Client: The target is a Rieske domain-containing protein from Alphaproteobacteria: MREIFVANTDEIEDRERKVIVDGDLEIGVFRLGEDFFAWENNCPHSGGPICQGRIMNRVIENLDENKKSHGFLYVDEDVHIICPWHGFEFNIRTGVHPGDSQAKLNGYVVVVRDGGVYVEIE

The starting design is a 93-residue minibinder: SKEYREKRIMWASFWEMFSELAKALEEGDIKGAQTMKDFLASADIELIRPFFPEDIIDAMEEHINFMRENPELDKEELVKKSEKIIKMLEERN

Predicted complex (target, then binder):
């Protein structure tokens, strides 16, 4: 188990990411508020570059009890990353696609220490 | 069903992206509009085809092809095509 220095915490803005490279491995380190999350740059759907994806609040369909749609709503507490190849989305905190819990990003442990952000690699 | 839920989630995602493109263009946010245009133009239509009815995917493909063929920001046409798709997604109950 080794650590890779990513950046100082103030070098990654809220709702932004920094991509690091370790050999053939690309990892995006995403910031949300004071929290950091590390995801492999490999979308499980078709291998797309998820770490180049847009970070947006999740939109859901506003369905009534009769399943009639009244348009779309933003869910402020649910922030996701959208794959640029096909729009497949993953929760930024969990790496899980909301429609299928088996579709998830490969994650890494982030350590924040002395104002620095580190990723643990096997 | 799981397949139905997946399709509606994808609908919401594309509604959001086309809405943000149209909003950026109408607000004069040139950088935001160009960023979203480039993001949408990178989409692989064959990967998204299973999630949409034929008429919606045809409209999306037309829009994506237009964006790829016209590198400058044609505000009027991009808003028109985006609003067409937004309306189709909103009306498909």
């Amino acid at each position: 188990m080794r650590e890779i220095f990513v950046a100082n915490t103030d070098e990654i803005e809220d709702r932004e990411r920094k991509v690091i490279v370790d050999g053939d491995l690309e990892i995006g380190v995403f910031r949300l508020g004071e929290d950091f999350f590390a995801w492999e740059n490999n979308c499980p759907h078709s291998g797309g570059p998820i770490c180049q994806g847009r970070i947006m609040n999740r939109v859901i369909e506003n369905l009534d009890e009769n399943k009639k749609s009244h348009g779309f709503l933003y869910v402020d507490e649910d922030v996701h990353i959208i794959c640029p190849w096909h729009g497949f989305e993953f929760n930024i905190r969990t790496g899980v696609h909301p429609g299928d819990s088996q579709a998830k990003l490969n994650g890494y442990v982030v350590v924040v220490r002395d104002g620095g952000v580190y990723v643990e690699i096997e | 069903s799981k397949e139905y839920r997946e399709k509606r989630i994808m609908w919401a995602s594309f509604w959001e992206m086309f809405s943000e493109l149209a909003k950026a263009l109408e607000e004069g946010d040139i950088k935001g509009a160009q960023t979203m245009k480039d993001f949408l133009a990178s989409a692989d239509i064959e990967l998204i085809r299973p999630f949409f009815p034929e008429d919606i995917i045809d409209a999306m493909e037309e829009h994506i092809n237009f964006m790829r063929e016209n590198p400058e920001l044609d505000k009027e046409e991009l808003v028109k095509k985006s609003e067409k798709i937004i309306k189709m997604l909103e009306e498909r109950n």

What is the site like?

Consultant: The target's strands offer hydrophobic residues, including Met56, Val59, Phe72, Tyr74, Ile82 and Phe88, along with charged Arg54, Glu61 and Glu89. Its loops add Pro84, Trp85, His86, His97 and Asp100. All structures and binding outcomes here are computed rather than measured.

Client: Call the best design so far the incumbent. How does R8V, in helix 1, change affinity?

Consultant: It is predicted to lower it, so the start remains the incumbent. Neither design has a reliable pose, so contacts cannot explain the cost of trading a long, positive side chain for a short, nonpolar one.

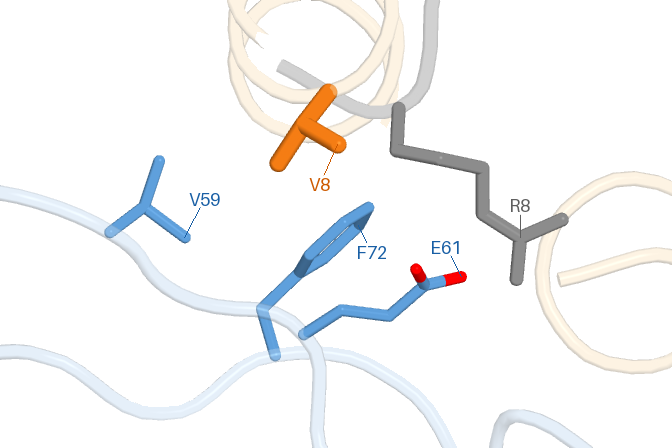
R8V near target Val59, Glu61 and Phe72, with the old binder laid onto the new pose, the old side chain gray, the new orange and target residues blue. Each close-up shows one of several predicted models, with close polar atoms joined by dashes; the text counts only contacts that most of the models share.

Client: Will L89R, in helix 5, let the binder engage more strongly?

Consultant: No, less strongly by prediction, and Leu89 stays. A charge replaces a hydrophobic side chain, but the binder's placement is again too uncertain to supply a reason.

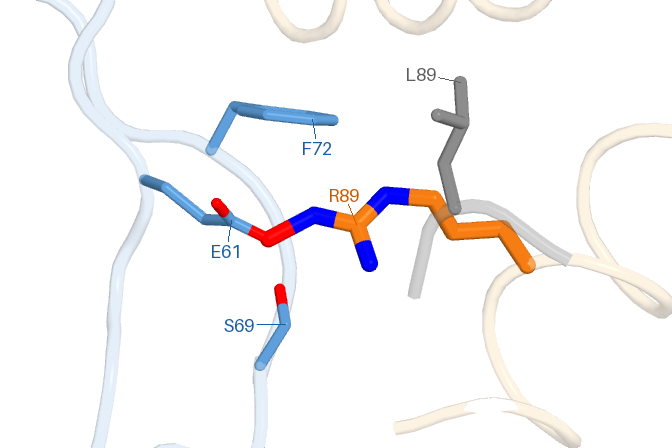
L89R beside target Glu61, Ser69 and Phe72.

Client: Describe how the T35D design binds compared with the incumbent.

Consultant: It is predicted to bind far more tightly and becomes the incumbent. The binder now takes a defined pose, with Asp35 in helix 2 just grazing target Arg54. Charge attraction may help, though so slight a contact hardly explains so large a gain.

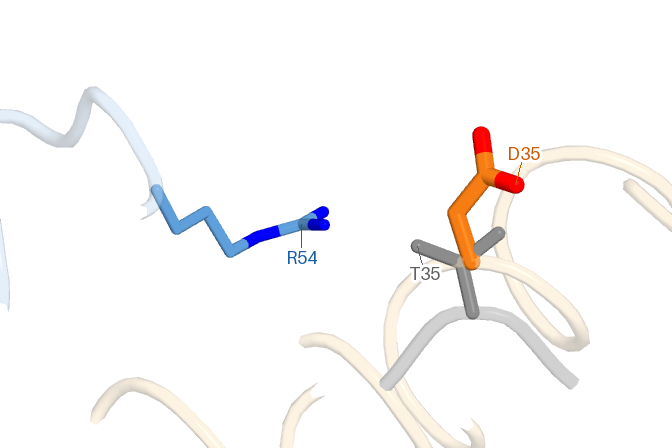
T35D beside target Arg54.

Client: What does F39E, also in helix 2, do to affinity?

Consultant: Predicted affinity falls sharply, so Phe39 stays. Its ring rests against target Gly53, Arg54, Ile82, Cys83 and Pro84, whereas glutamate leaves no dependable pose. That largely nonpolar patch probably cannot accommodate a carboxylate, even with an arginine nearby.

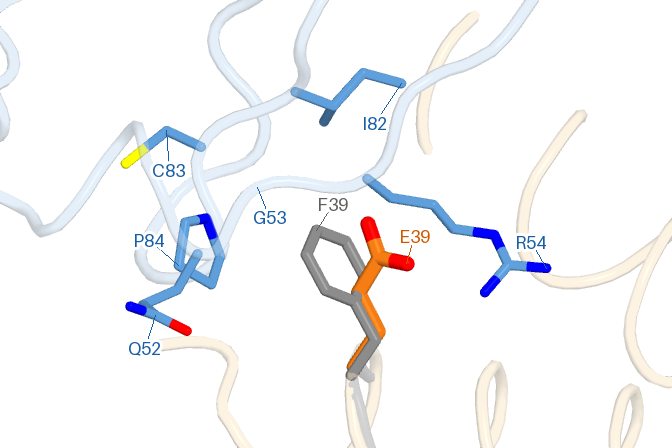
F39E laid onto the earlier design's pose, near target Gly53, Arg54, Ile82, Cys83 and Pro84.

Client: Will A12Y, in helix 1, strengthen binding?

Consultant: No, it is expected to weaken it greatly and is dropped. Ala12 sits against target Val59 and Phe72, and with tyrosine the binder cannot be placed reliably. The likely reason is that the space fits a methyl group but not a ring.

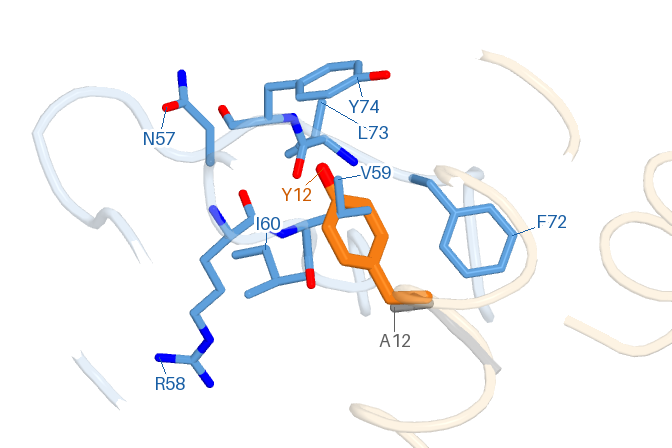
A12Y laid onto the earlier design's pose, near target Val59, Phe72 and Tyr74.

Client: How does the E16M design compare with the incumbent?

Consultant: It binds more weakly in the model and is set aside. Glu16, in helix 1, lies against target Met56, Val59 and Tyr74. Methionine keeps these and adds target Ile82, while binder Met17 and Met36 lose touch with target Met56. Extra hydrophobic contact here apparently brings no net benefit.

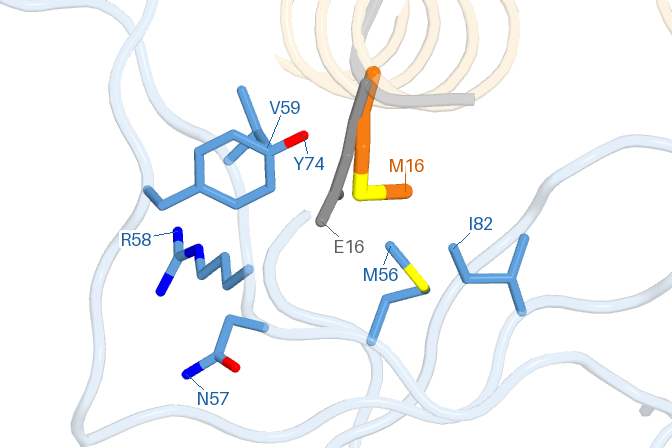
E16M among target Met56, Val59, Tyr74 and Ile82.

Client: How does L47Y, in helix 3, change affinity?

Consultant: It lowers predicted affinity, so Leu47 stays. Leucine nestles against target Ser46, Trp85 and His86. Tyrosine meets target His45, His86 and Phe88, hydrogen bonding to His45, and binder Asp44 gains a hydrogen bond to target His86. However, binder Met10 and Phe14 lose that histidine, and Phe14 also loses target Gly87. The larger ring may unsettle the surrounding fit.

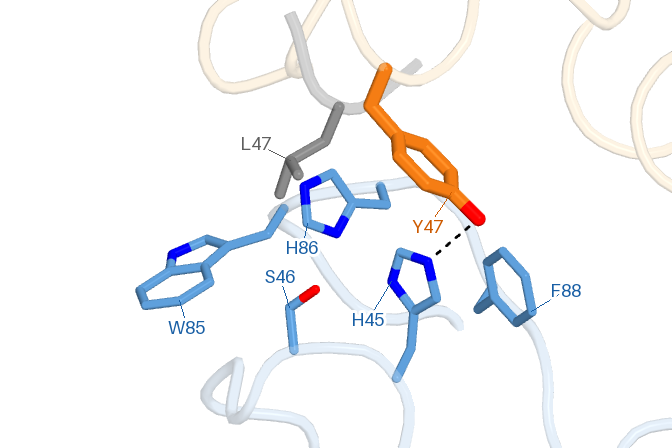
L47Y among target His45, Ser46, Trp85, His86 and Phe88.

Client: Will M36D, in helix 2, give a stronger hold?

Consultant: No, a far weaker one is predicted, and Met36 stays. Methionine leans on target Arg54 and Met56, while aspartate yields no trustworthy pose. A short, charged side chain presumably cannot replace that packing.

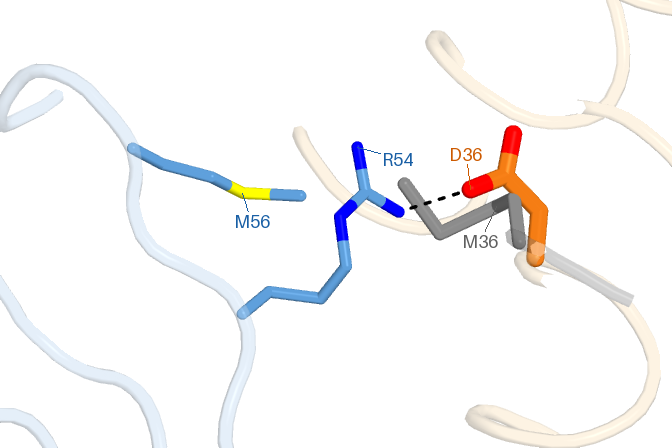
M36D beside target Arg54 and Met56.

Client: Describe how the E6D design binds relative to the incumbent.

Consultant: Computed binding is weaker, so Glu6 remains. From helix 1 it packs against target Phe88 and His97 and hydrogen bonds to the latter. Aspartate keeps that bond and adds one to the backbone of target Asp100, but loses the packing, and binder Asn93 leaves target Lys68. Glutamate's extra methylene seems to matter.

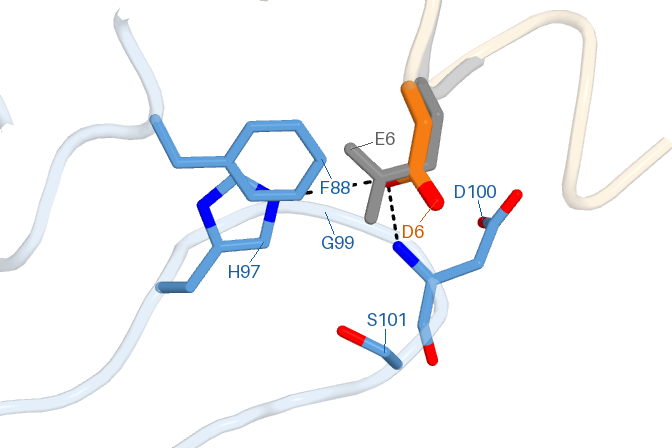
E6D near target Phe88, His97 and Asp100.

Client: What does E16L do to affinity?

Consultant: It is expected to lower it and is not kept. Leucine touches target Met56, Val59 and Tyr74 just as glutamate does, while binder Met17 loses target Met56. The contacts explain little, but together with E16M this suggests that greater hydrophobicity does not help here.

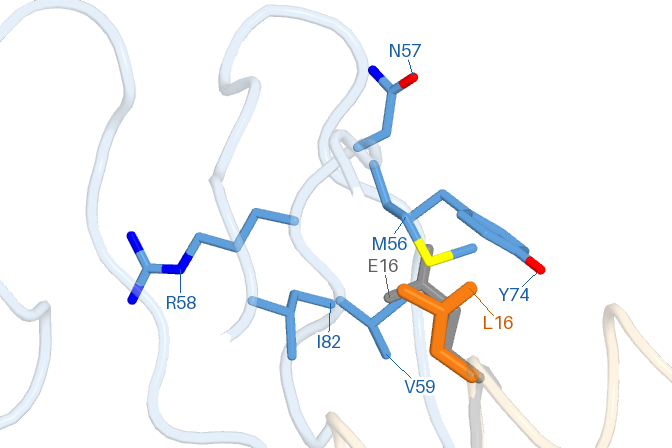
E16L among target Met56, Val59 and Tyr74.

Client: Will L47T let the binder engage more strongly?

Consultant: No, less strongly in the prediction, so leucine stays. Threonine retains target His86 but gives up Ser46 and Trp85, and binder Met10 and Phe14 lose the same contacts as with tyrosine. Since a larger and a smaller side chain both fall short, leucine's shape and nonpolar character probably suit these loops.

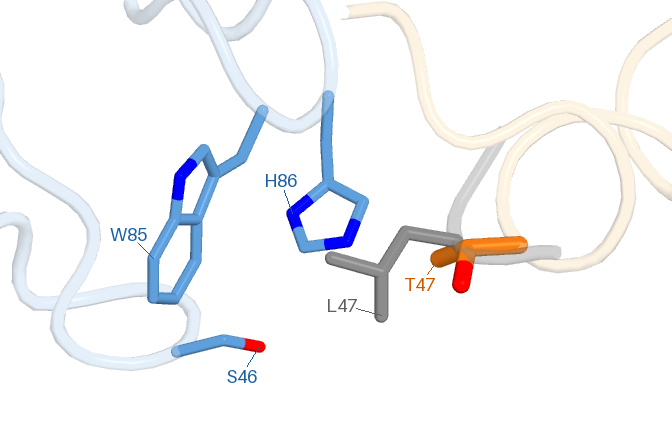
L47T beside target Ser46, Trp85 and His86.

Client: How does the E16R design bind compared with the incumbent?

Consultant: More tightly, by prediction, and it becomes the incumbent. Arginine keeps target Met56, Val59 and Tyr74 and adds Ile82, a hydrogen bond to the Asn57 backbone and a salt bridge with Glu89. Its stem apparently supplies the packing while its positive tip finds polar partners.

Elsewhere, binder Tyr4 meets target Lys67, binder Ser13 switches its hydrogen bond from target Glu89 to the Gly87 backbone, and binder Ile9 leaves Glu89. Binder Met17 again loses target Met56, so that loss alone cannot explain E16M or E16L.

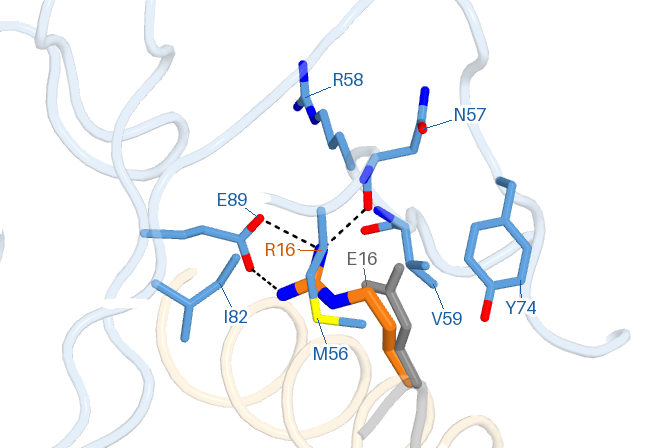
E16R among target Met56, Asn57, Val59, Tyr74, Ile82 and Glu89.

Client: How does G32E, in helix 2, change affinity?

Consultant: It raises predicted affinity and is carried forward. Gly32 has no lasting contact with the target, whereas glutamate forms a salt bridge with target Arg54. That pairing is the likely benefit, and replacing glycine may also steady the helix.

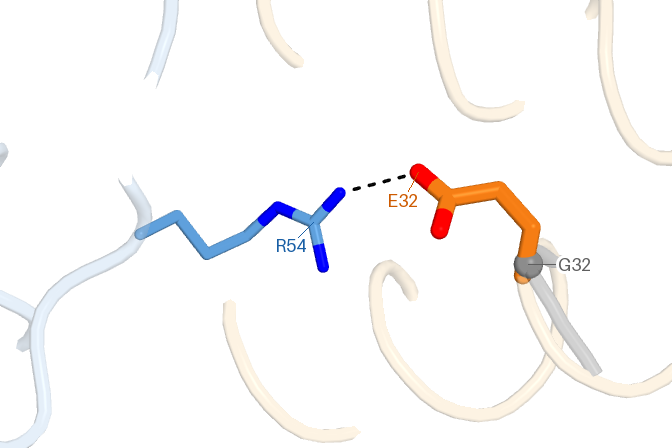
G32E beside target Arg54.

Client: Will W11K, in helix 1, strengthen binding?

Consultant: Yes, according to the model, and the substitution joins the incumbent. Trp11 only brushes target Phe72. Lysine lies against both Phe72 and target Glu61, forming a salt bridge with the latter. Reach and complementary charge seem more useful here than bulk. Binder Asn93 also gains a hydrogen bond to the backbone of target Lys67.

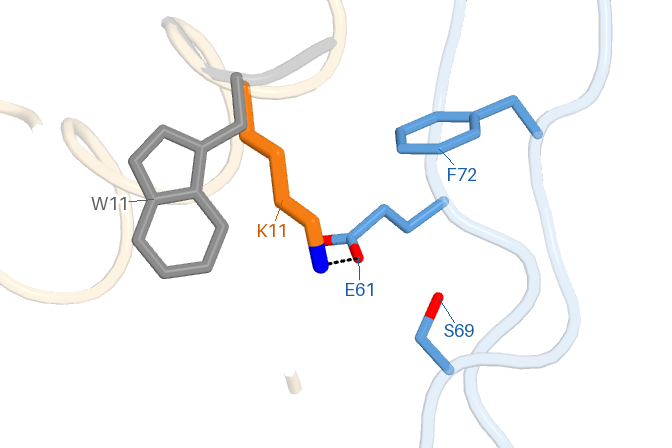
W11K near target Glu61, Ser69 and Phe72.

Client: Describe how the L89F design compares with the incumbent.

Consultant: It is predicted to bind about as well, so Leu89 stays. Leucine skims target Phe72, while phenylalanine packs against it, and binder Ser13 regains its hydrogen bond to target Glu89. These added contacts bring no clear advantage.

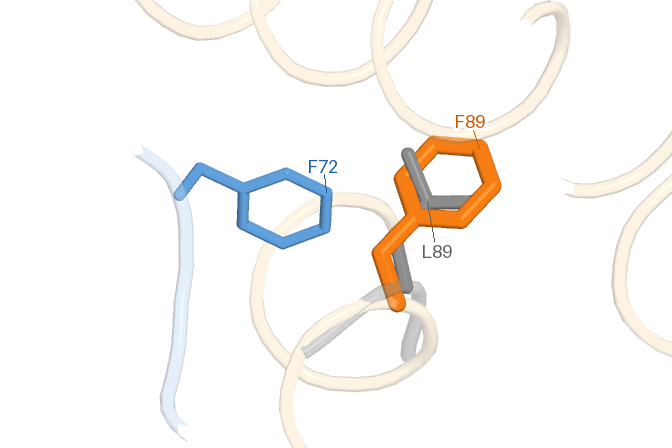
L89F beside target Phe72.

Client: What does K2A, at the start of helix 1, do to affinity?

Consultant: It leaves predicted affinity about unchanged, and the incumbent stands. Lys2 packs against target Asp100 and forms a salt bridge with it, whereas alanine scarcely reaches it. A charge pair at a helix end may be too mobile or solvated to contribute much.

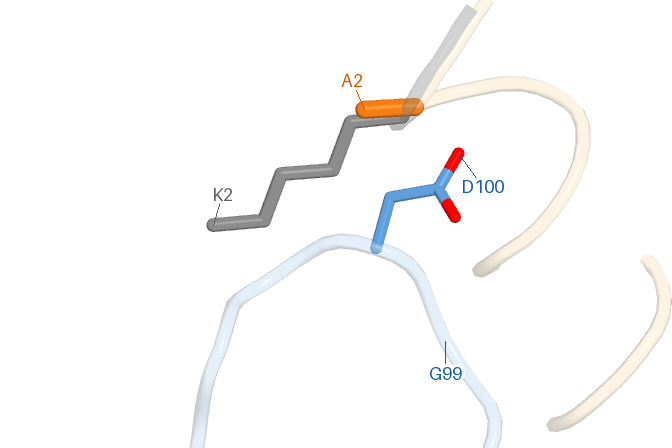
K2A near target Gly99 and Asp100.

Client: Will R16K let the binder engage more strongly?

Consultant: No, about as strongly by prediction, so Arg16 stays. Lysine loses target Ile82 but keeps the other packing, the Asn57 backbone bond and the Glu89 salt bridge. Binder Ser13 gains a hydrogen bond to target Glu89, and binder Phe51 meets target Phe88. Either long, positive side chain appears to serve.

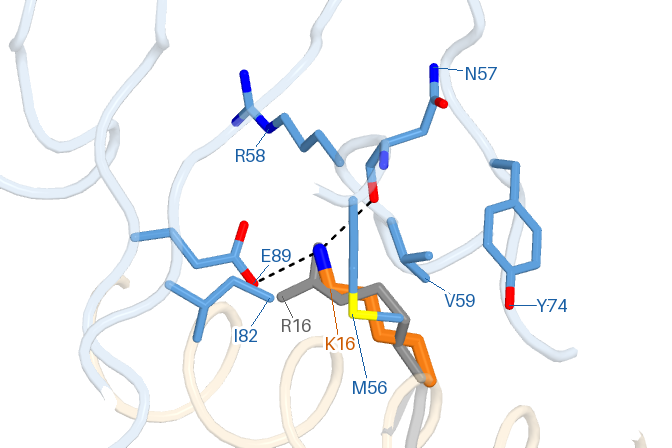
R16K among target Met56, Asn57, Val59, Tyr74, Ile82 and Glu89.

Client: Which design is best overall?

Consultant: The one carrying T35D, E16R, G32E and W11K, which ranks far above the start and has a confidently predicted interface: SKEYREKRIMKASFWRMFSELAKALEEGDIKEAQDMKDFLASADIELIRPFFPEDIIDAMEEHINFMRENPELDKEELVKKSEKIIKMLEERN

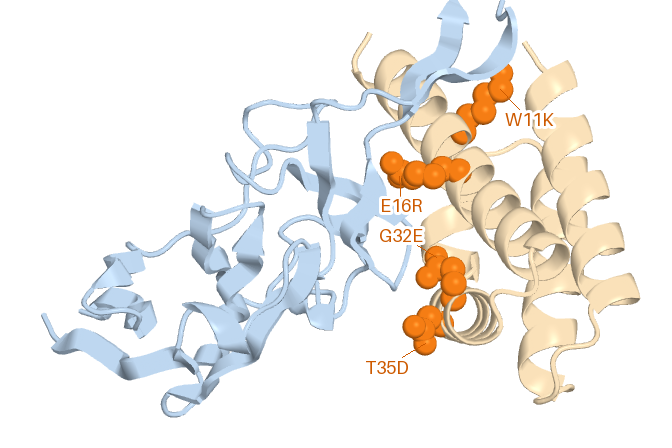
The whole final complex, with the target pale blue, the binder pale orange and the side chains changed by W11K, E16R, G32E and T35D as orange spheres.

Client: So what does this target want from a binder?

Consultant: The predictions favor well-fitted nonpolar packing: binder Phe39 on the target patch around Ile82 and Pro84, binder Met36 against target Arg54, a small binder Ala12 against target Val59 and Phe72, and binder Leu47 by target Trp85 and His86. At binder position 6, they prefer glutamate's reach toward target Phe88 and His97.

Around that packing, they favor complementary charges. That means acids at binder positions 32 and 35 near target Arg54, arginine or lysine at 16 for target Glu89, and lysine at 11 for target Glu61, which binder Arg8 also pairs with in the final model.

They disfavor acids at binder positions 36 and 39, a large ring at 12, tyrosine or threonine at 47, and purely hydrophobic side chains at 16. Valine at 8 and arginine at 89 also rank lower, though without reliable poses. Not every contact matters, since removing the salt bridge at position 2 or adding aromatic packing at 89 leaves predicted binding about the same.